The target was a lasso peptide biosynthesis PqqD family chaperone from Bacillales.

Target sequence: MTTPSGVFAGQTVIRAEGFLVSDMGGDKVMMSVSTGKYYNLGQTGGRIWELLSEPSTLEGLVDELCTEYEIDREACERQVTAFLAQLTEQGLIQIRSDEA

Starting nanobody, numbered sequentially rather than by an antibody scheme: QVQLVESGGGLVQPGGSLRLSCAASGFTFDDYAMNWVRQPPGKGLEWVSDISGSGDSTTYADSVEGRFTIIRDNDKKMVYLQMTSLKTEDTAVYYCARGFEGLFGSSSGFIYDYEGQGTQVTVSS

This is the structural model for those sequences.
Amino acid sequence: MTTPSGVFAGQTVIRAEGFLVSDMGGDKVMMSVSTGKYYNLGQTGGRIWELLSEPSTLEGLVDELCTEYEIDREACERQVTAFLAQLTEQGLIQIRSDEA
Amino acid sequence: QVQLVESGGGLVQPGGSLRLSCAASGFTFDDYAMNWVRQPPGKGLEWVSDISGSGDSTTYADSVEGRFTIIRDNDKKMVYLQMTSLKTEDTAVYYCARGFEGLFGSSSGFIYDYEGQGTQVTVSS
């Protein structure tokens, strides 16, 4: 996976539809209704999924996660960016087009 | 297409050792954390271990820490699980799975694609 070059900068990400979601022992677990693929996002990835209950920007997610975890902002941004890119590749989230 | 092929399982006595292998193809291997997960008889999937895409970070379930070692070879697109001091409780079908990179020092999540058949490990005296 290549590092997204500006893909999330200023853009709004939203949850994709078509998944059954469950909490299992603190992990967020998902299954695609159409393919049956199974995804365990873990606890931290699950927290990001919970924050995406509202359409969110990378900056907004990083702001919130930096208040919840002891991690410097640059590391947080890099790791969240990589995670969101993986979710996008798997079709779990998408970028909402807010403007023409 | 993504393929993950597990091998190296077998029948072993308690206290024994095995090394599991996973051959990966069909995706950019270095971009993914890799996981071992297992399914004991009559139970659901249980996460065992993960390793970051670079190989720099590893984590383990409490039940296997100190006994199992996850290793990857990005040139050969291989993941291994070196198991030692095996217990009957380690009996399971073992699968490798692609994962999400671990966040903030935590373990990664994983993606179960149904592509691998797993490899059976049976620990019995």

All structures and binding effects described here were computed, and experiments might show otherwise.

Introduced together into the starting nanobody, L103I, I111Y and Y112R were a predicted setback for binding. In the parent, Leu103 lay against target Thr44, Gln79 and Phe83, Ile111 against target Tyr39 and Gln90, and Tyr112 against target Tyr38, with which it also paired backbones. The variant could not be placed reliably on the target. Branching closer to the backbone may have suited position 103 poorly, but no mutation could be singled out.

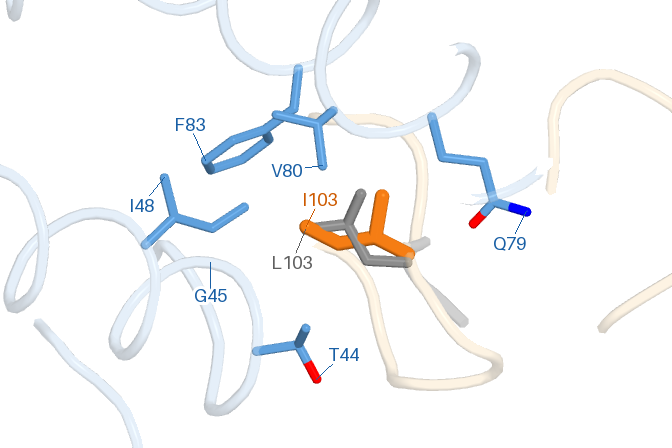
L103I near target Thr44, Gln79 and Phe83, with the old side chain gray, the new one orange and target residues blue. These views use one predicted model apiece and draw its polar contacts as dashes; some don't hold up in repeat predictions, and the text doesn't count them.

The T28I, G99S, F100W and F110S variant was predicted to bind less avidly than the parent. Binder Thr28 had made no steady contact, and Gly99 had only grazed target Gln86. By contrast, Phe100 had nestled among target Leu41, Phe83, Gln86 and Leu87, and Phe110 had covered target Tyr38 and Asn40. No dependable complex emerged, although enlarging one ring and removing the other were plausible causes.

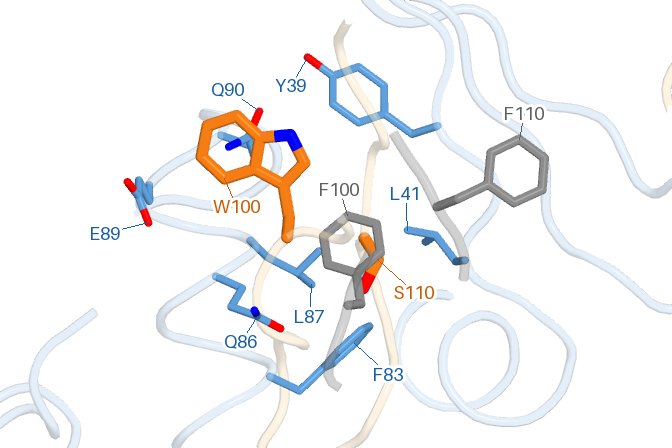
F100W and F110S laid onto the parent's pose, with target Tyr39, Leu41, Phe83 and Leu87.

Modelled binding by the F100A, G102Y, L103F and G109A variant trailed that of the parent. Alanine removed the ring of binder Phe100 from its largely hydrophobic site, while phenylalanine added bulk where Leu103 had met the target helices. The two glycines had scarcely reached target Gln79 and Asn40, but replacing them could have constrained the loop. With the pose uncertain, these effects could not be separated.

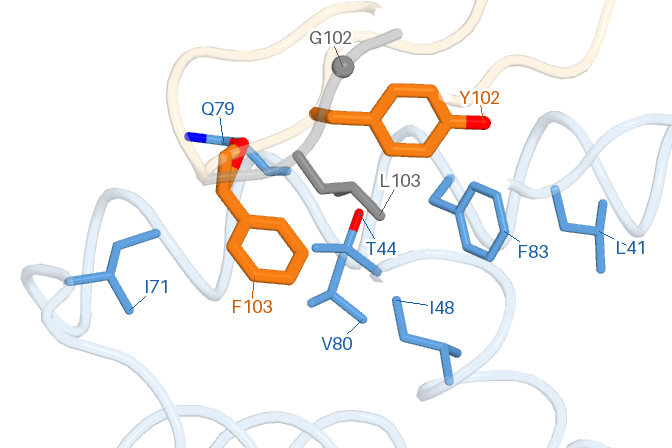
L103F and G102Y with target Thr44, Ile48, Gln79 and Phe83.

In silico, I111Y alone did not appreciably alter affinity for the target. The tyrosine rested against target Tyr39 and Gln90, as the isoleucine had, suggesting room for either an aliphatic or an aromatic group. Binder Arg98 also ceased to lie near the similarly charged target Lys37, without evident benefit. The starting design remained the parent.

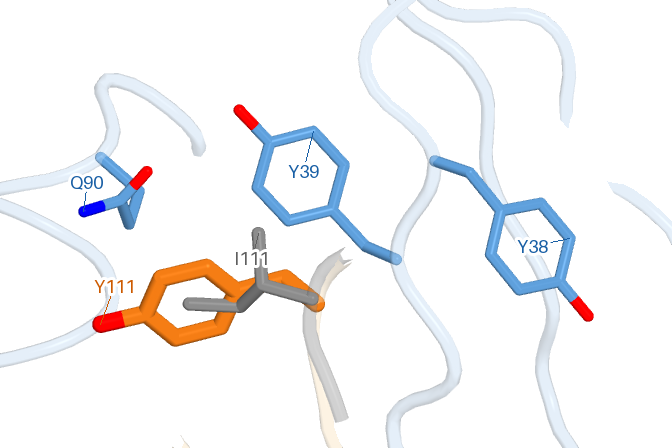
I111Y beside target Tyr38, Tyr39 and Gln90.

Given Y112P, predicted binding stayed level, and the mutation was not kept. Proline has no amide hydrogen, and the backbone hydrogen bond to target Tyr38 disappeared, but its ring fitted against target Lys37, Tyr38 and Tyr39. This packing, perhaps helped by the separation of binder Arg98 from target Lys37, may have offset the lost bond.

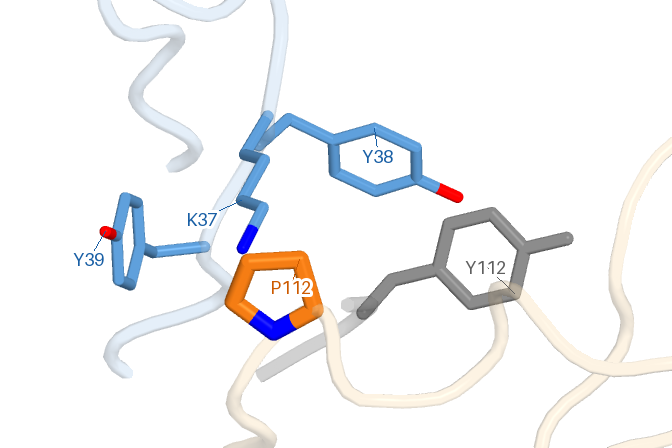
Y112P beside target Lys37, Tyr38 and Tyr39.

The combination of D30S, G102K, L103I and Y112R was a setback for computed binding. Binder Asp30 had no stable partner and Gly102 only brushed target Gln79, whereas Leu103 and Tyr112 had packed against the target's helices and strand, respectively. The variant had no trustworthy pose. It shared L103I and Y112R with the first variant, which cast suspicion on that pair without distinguishing between them.

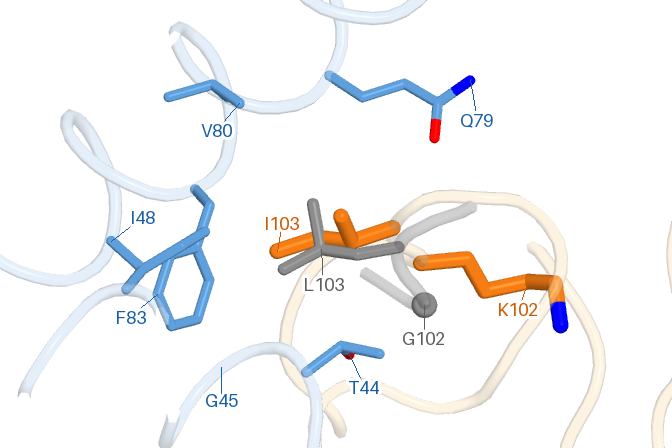
L103I and G102K with target Thr44, Ile48, Gln79 and Phe83.

The E101R variant was expected to bind less avidly than the parent. Binder Glu101 had hydrogen-bonded to target Gln86 through its backbone, which arginine could in principle also do, so the known contact did not explain the loss. The long cationic side chain may have been poorly accommodated, but there was no reliable structure in which to check this.

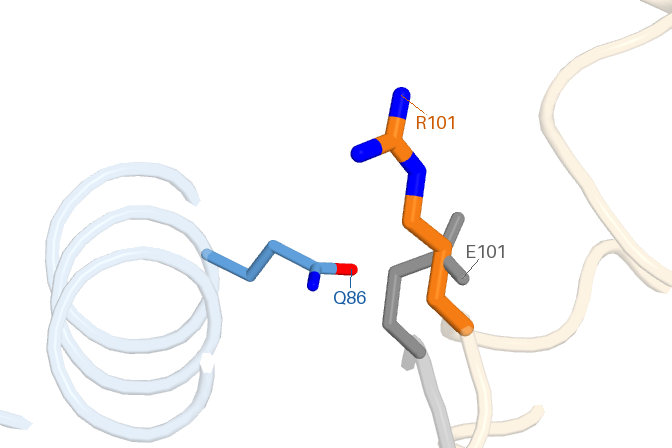
E101R beside target Gln86.

Predicted binding by the E101A, F110W, I111Y and Y112R variant far surpassed that of the parent. Ala101 kept the backbone bond to target Gln86 and added packing on target Ala82, suggesting that a small nonpolar group suited this helix face. Trp110 offered a broader ring to target Tyr38 and Asn40 and preserved the backbone pairing with the latter. Tyr111 stayed against target Tyr39 and Gln90, while Arg112 retained the backbone bond to target Tyr38 but not the packing.

Elsewhere, binder Leu103 reached target Ile48, Asp31 lost its backbone bond to target Gln86, and Arg98 no longer sat near target Lys37. Since I111Y had been neutral alone, Ala101 and Trp110 were attractive explanations, although neither was isolated. All four mutations were carried forward.

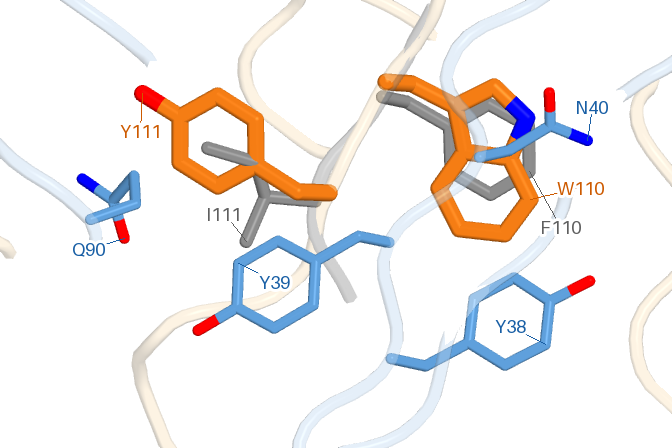
F110W and I111Y with target Tyr38, Tyr39, Asn40 and Gln90.

In silico, adding G102K raised affinity for the target, and this variant became the parent. Like the glycine before it, Lys102 made only glancing contact with target Gln79, so the contacts did not account for the gain. One possibility was that replacing glycine reduced the flexibility of the binding loop.

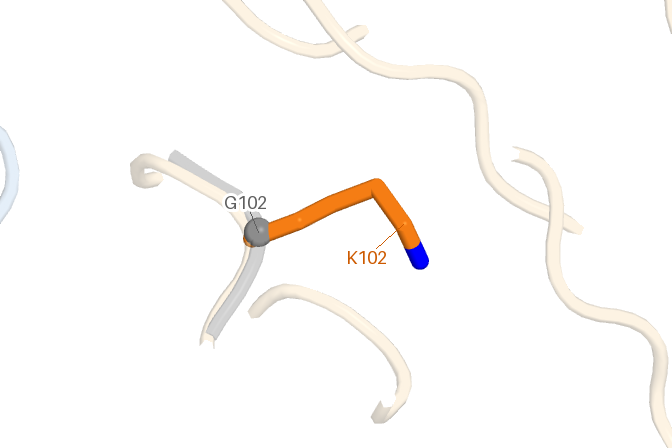
G102K, with no target residue near enough to be drawn.

With G99A, F100Y, L103D and D113E, predicted binding dropped sharply, and no pose could be assigned with confidence. Binder Gly99 and Asp113 had been marginal to the interface. Phe100, however, had been surrounded by target Tyr39, Leu41, Phe83, Leu87 and Leu92, and Leu103 by target Thr44, Ile48, Gln79 and Phe83. Burying a hydroxyl and especially a carboxylate in these mostly nonpolar sites would probably have carried a desolvation cost.

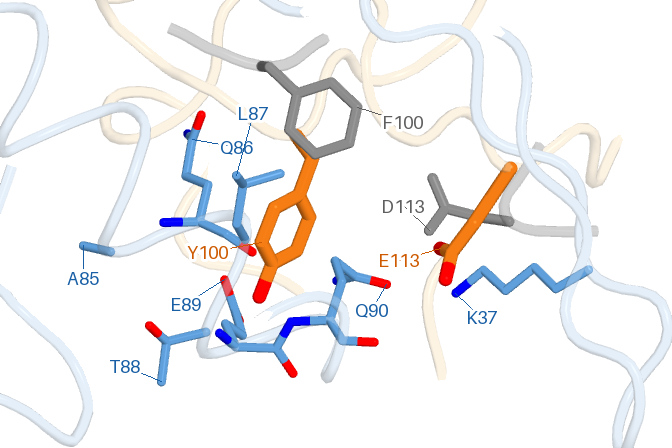
F100Y and D113E laid onto the parent's pose, with target Lys37, Gln86, Leu87 and Gln90.

Introduced into the parent, D30S, Y32R and R112V were a predicted improvement, and all three were retained. Binder position 30 still had no lasting contact. Arg32 gave up the tyrosine's hydrogen bond to target Glu89 and most of its contact with target Gln86. Val112 formed the backbone bond to target Tyr38, which Arg112 no longer made in this parent. Valine's preference for extended conformations may have favored that pairing, although its contribution was not tested separately.

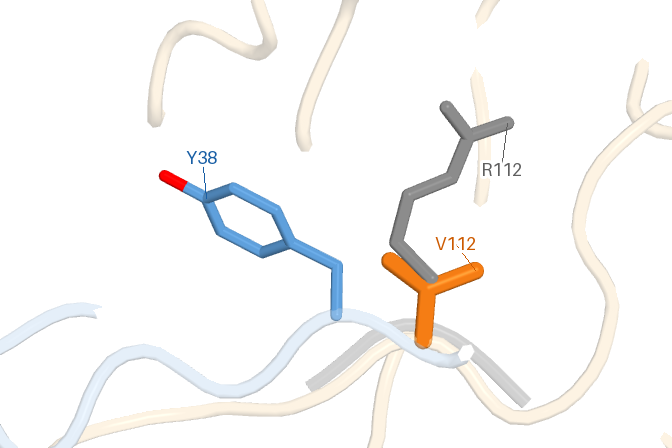
R112V beside target Tyr38.

The F104S, Y111I and V112P variant was predicted to bind far less avidly than the new parent. Binder Phe104 had occupied a pocket formed by target Thr44, Leu65, Tyr69, Ile71, Cys76, Gln79 and Val80, with its backbone bonded to Gln79. Serine could hardly fill that space, and the modelled complex was unreliable. Because Ile111 and Pro112 had been tolerated earlier, loss of the ring was the likeliest cause, although proline also threatened the backbone bond to target Tyr38.

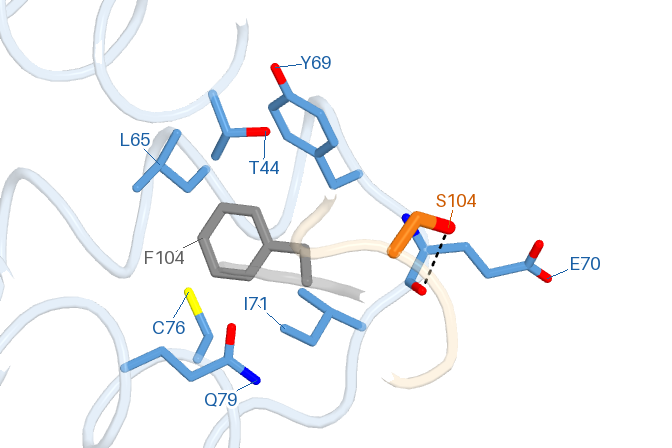
F104S among target Thr44, Leu65, Tyr69, Ile71, Cys76 and Gln79.

Computed binding by the K102G, W110F and Y111I variant trailed far behind that of the parent. These reversions to the starting residues kept the same target partners: Gln79 faintly for position 102, Tyr38 and Asn40 for 110, and Tyr39 and Gln90 for 111. Binder Val112 even gained packing on target Tyr38, so the contacts left the decline unexplained. Losing Lys102, which had helped on its own, probably contributed, and the smaller side chains at 110 and 111 may have covered their partners less fully.

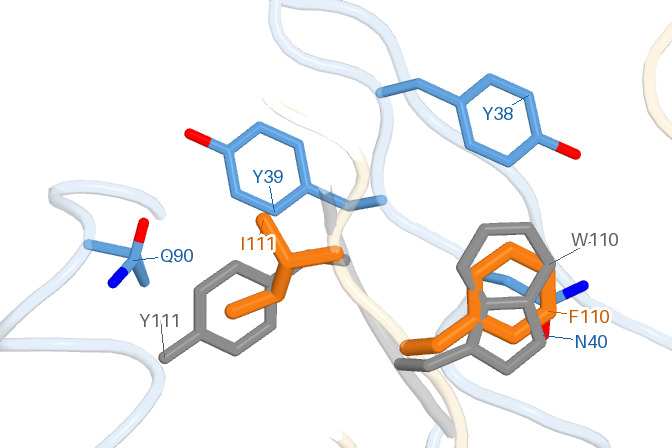
W110F and Y111I with target Tyr38, Tyr39, Asn40 and Gln90.

In silico, A101R, F104L and Y111L greatly lowered affinity and left the binding mode unresolved. Arginine, already unfavorable at 101, replaced an alanine that sat against target Ala82 and Phe83. The leucines preserved hydrophobic character but removed aromatic rings from the pocket around binder position 104 and from the surface of target Tyr39. Both crowding at the helix and incomplete packing could have contributed.

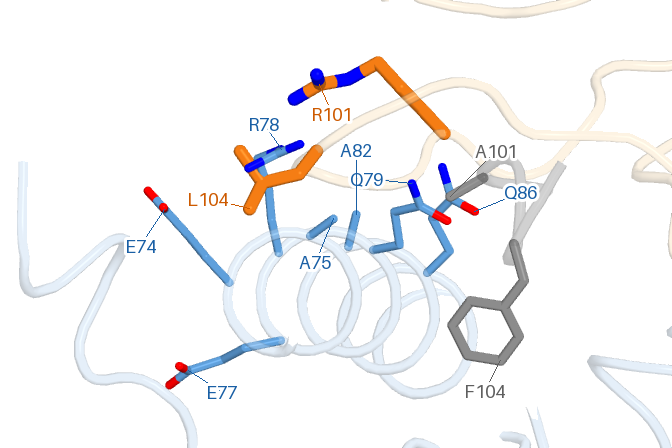
F104L and A101R laid onto the parent's pose, with target Arg78, Gln79, Ala82 and Gln86.

Given R32I, F100R, A101R and V112L, modelled binding fell steeply, with no credible pose. Binder Arg32 had only skimmed target Gln86, and Val112 had engaged target Tyr38 through its backbone. The new arginines seemed more likely causes, since they put long, charged side chains where Phe100 and Ala101 had met the nonpolar surface around target Phe83.

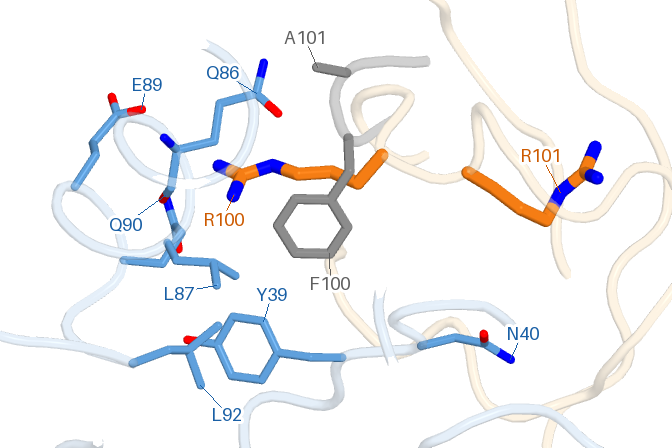
F100R and A101R laid onto the parent's pose, with target Tyr39, Gln86, Leu87 and Glu89.

Introduced alone, F100V was a large setback for predicted binding. The parent's ring had bridged Leu41 on the target strand and Phe83, Gln86 and Leu87 on the target helix. The variant could not be positioned with confidence, but valine was presumably too short to span this site, implying that hydrophobicity alone was insufficient.

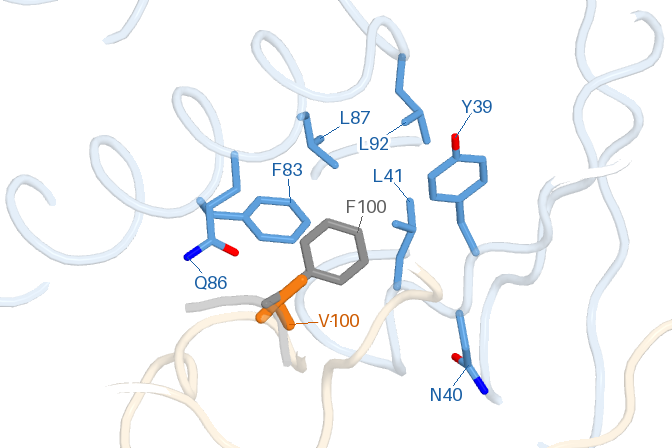
F100V among target Leu41, Phe83, Gln86 and Leu87.

The D113L variant was expected to bind less avidly than the parent. Whereas Asp113 had hardly touched target Lys37, Leu113 packed against target Tyr38 and Asn40 and paired backbones with Tyr38. The pose shifted, however. Binder Phe100 exchanged target Leu41 and Phe83 for Gln90, and Trp110 picked up target Leu41. Binder Leu45 left target Tyr38, and Arg98 again approached target Lys37. The new strand contacts apparently did not repay this disturbance.

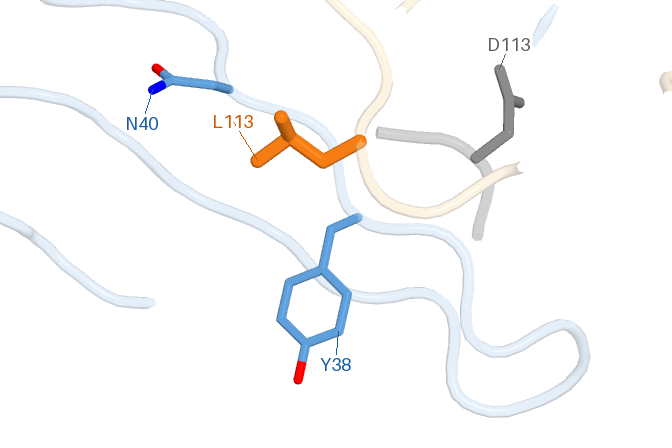
D113L beside target Tyr38 and Asn40, with the parent laid onto the new pose.

The best design overall therefore carried D30S, Y32R, E101A, G102K, F110W, I111Y and Y112V. It had a confidently modelled interface and was predicted to bind far better than the starting nanobody.

Final sequence: QVQLVESGGGLVQPGGSLRLSCAASGFTFSDRAMNWVRQPPGKGLEWVSDISGSGDSTTYADSVEGRFTIIRDNDKKMVYLQMTSLKTEDTAVYYCARGFAKLFGSSSGWYVDYEGQGTQVTVSS

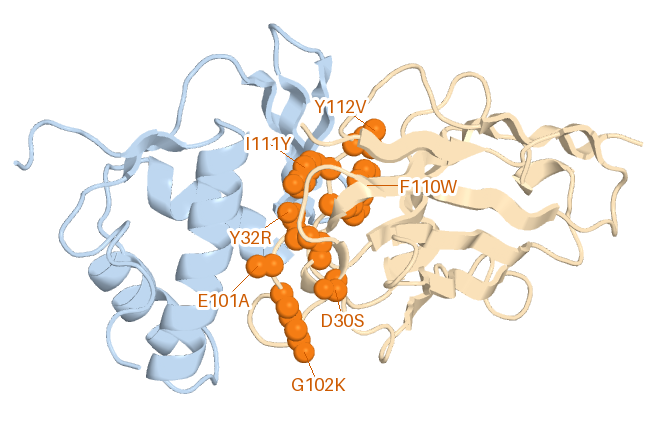
The whole final complex, with the target pale blue, the binder pale orange and side chains that differ from the start as orange spheres.

Taken together, the predictions favored a binder loop that filled the target's hydrophobic sites while pairing with its strand. Phenylalanine was preferred at binder position 100, between target Leu41, Phe83 and Leu87, and at 104, in the pocket lined by target Leu65, Tyr69, Ile71 and Val80. Leucine suited 103, and alanine at 101 fitted against target Ala82 while its backbone bonded to target Gln86. Along the strand, the favored combination was Trp110, Tyr111 and Val112, which supplied broad aromatic packing and backbone bonds to target Asn40 and Tyr38. Lys102 helped without a clear contact. Many of these preferences rested on mutations made in groups and were correspondingly tentative. The predictions argued against shrinking Phe100 or Phe104, placing charge at 100 or 103 or arginine at 101, and gaining contacts through leucine at 113 at the price of displacing Phe100.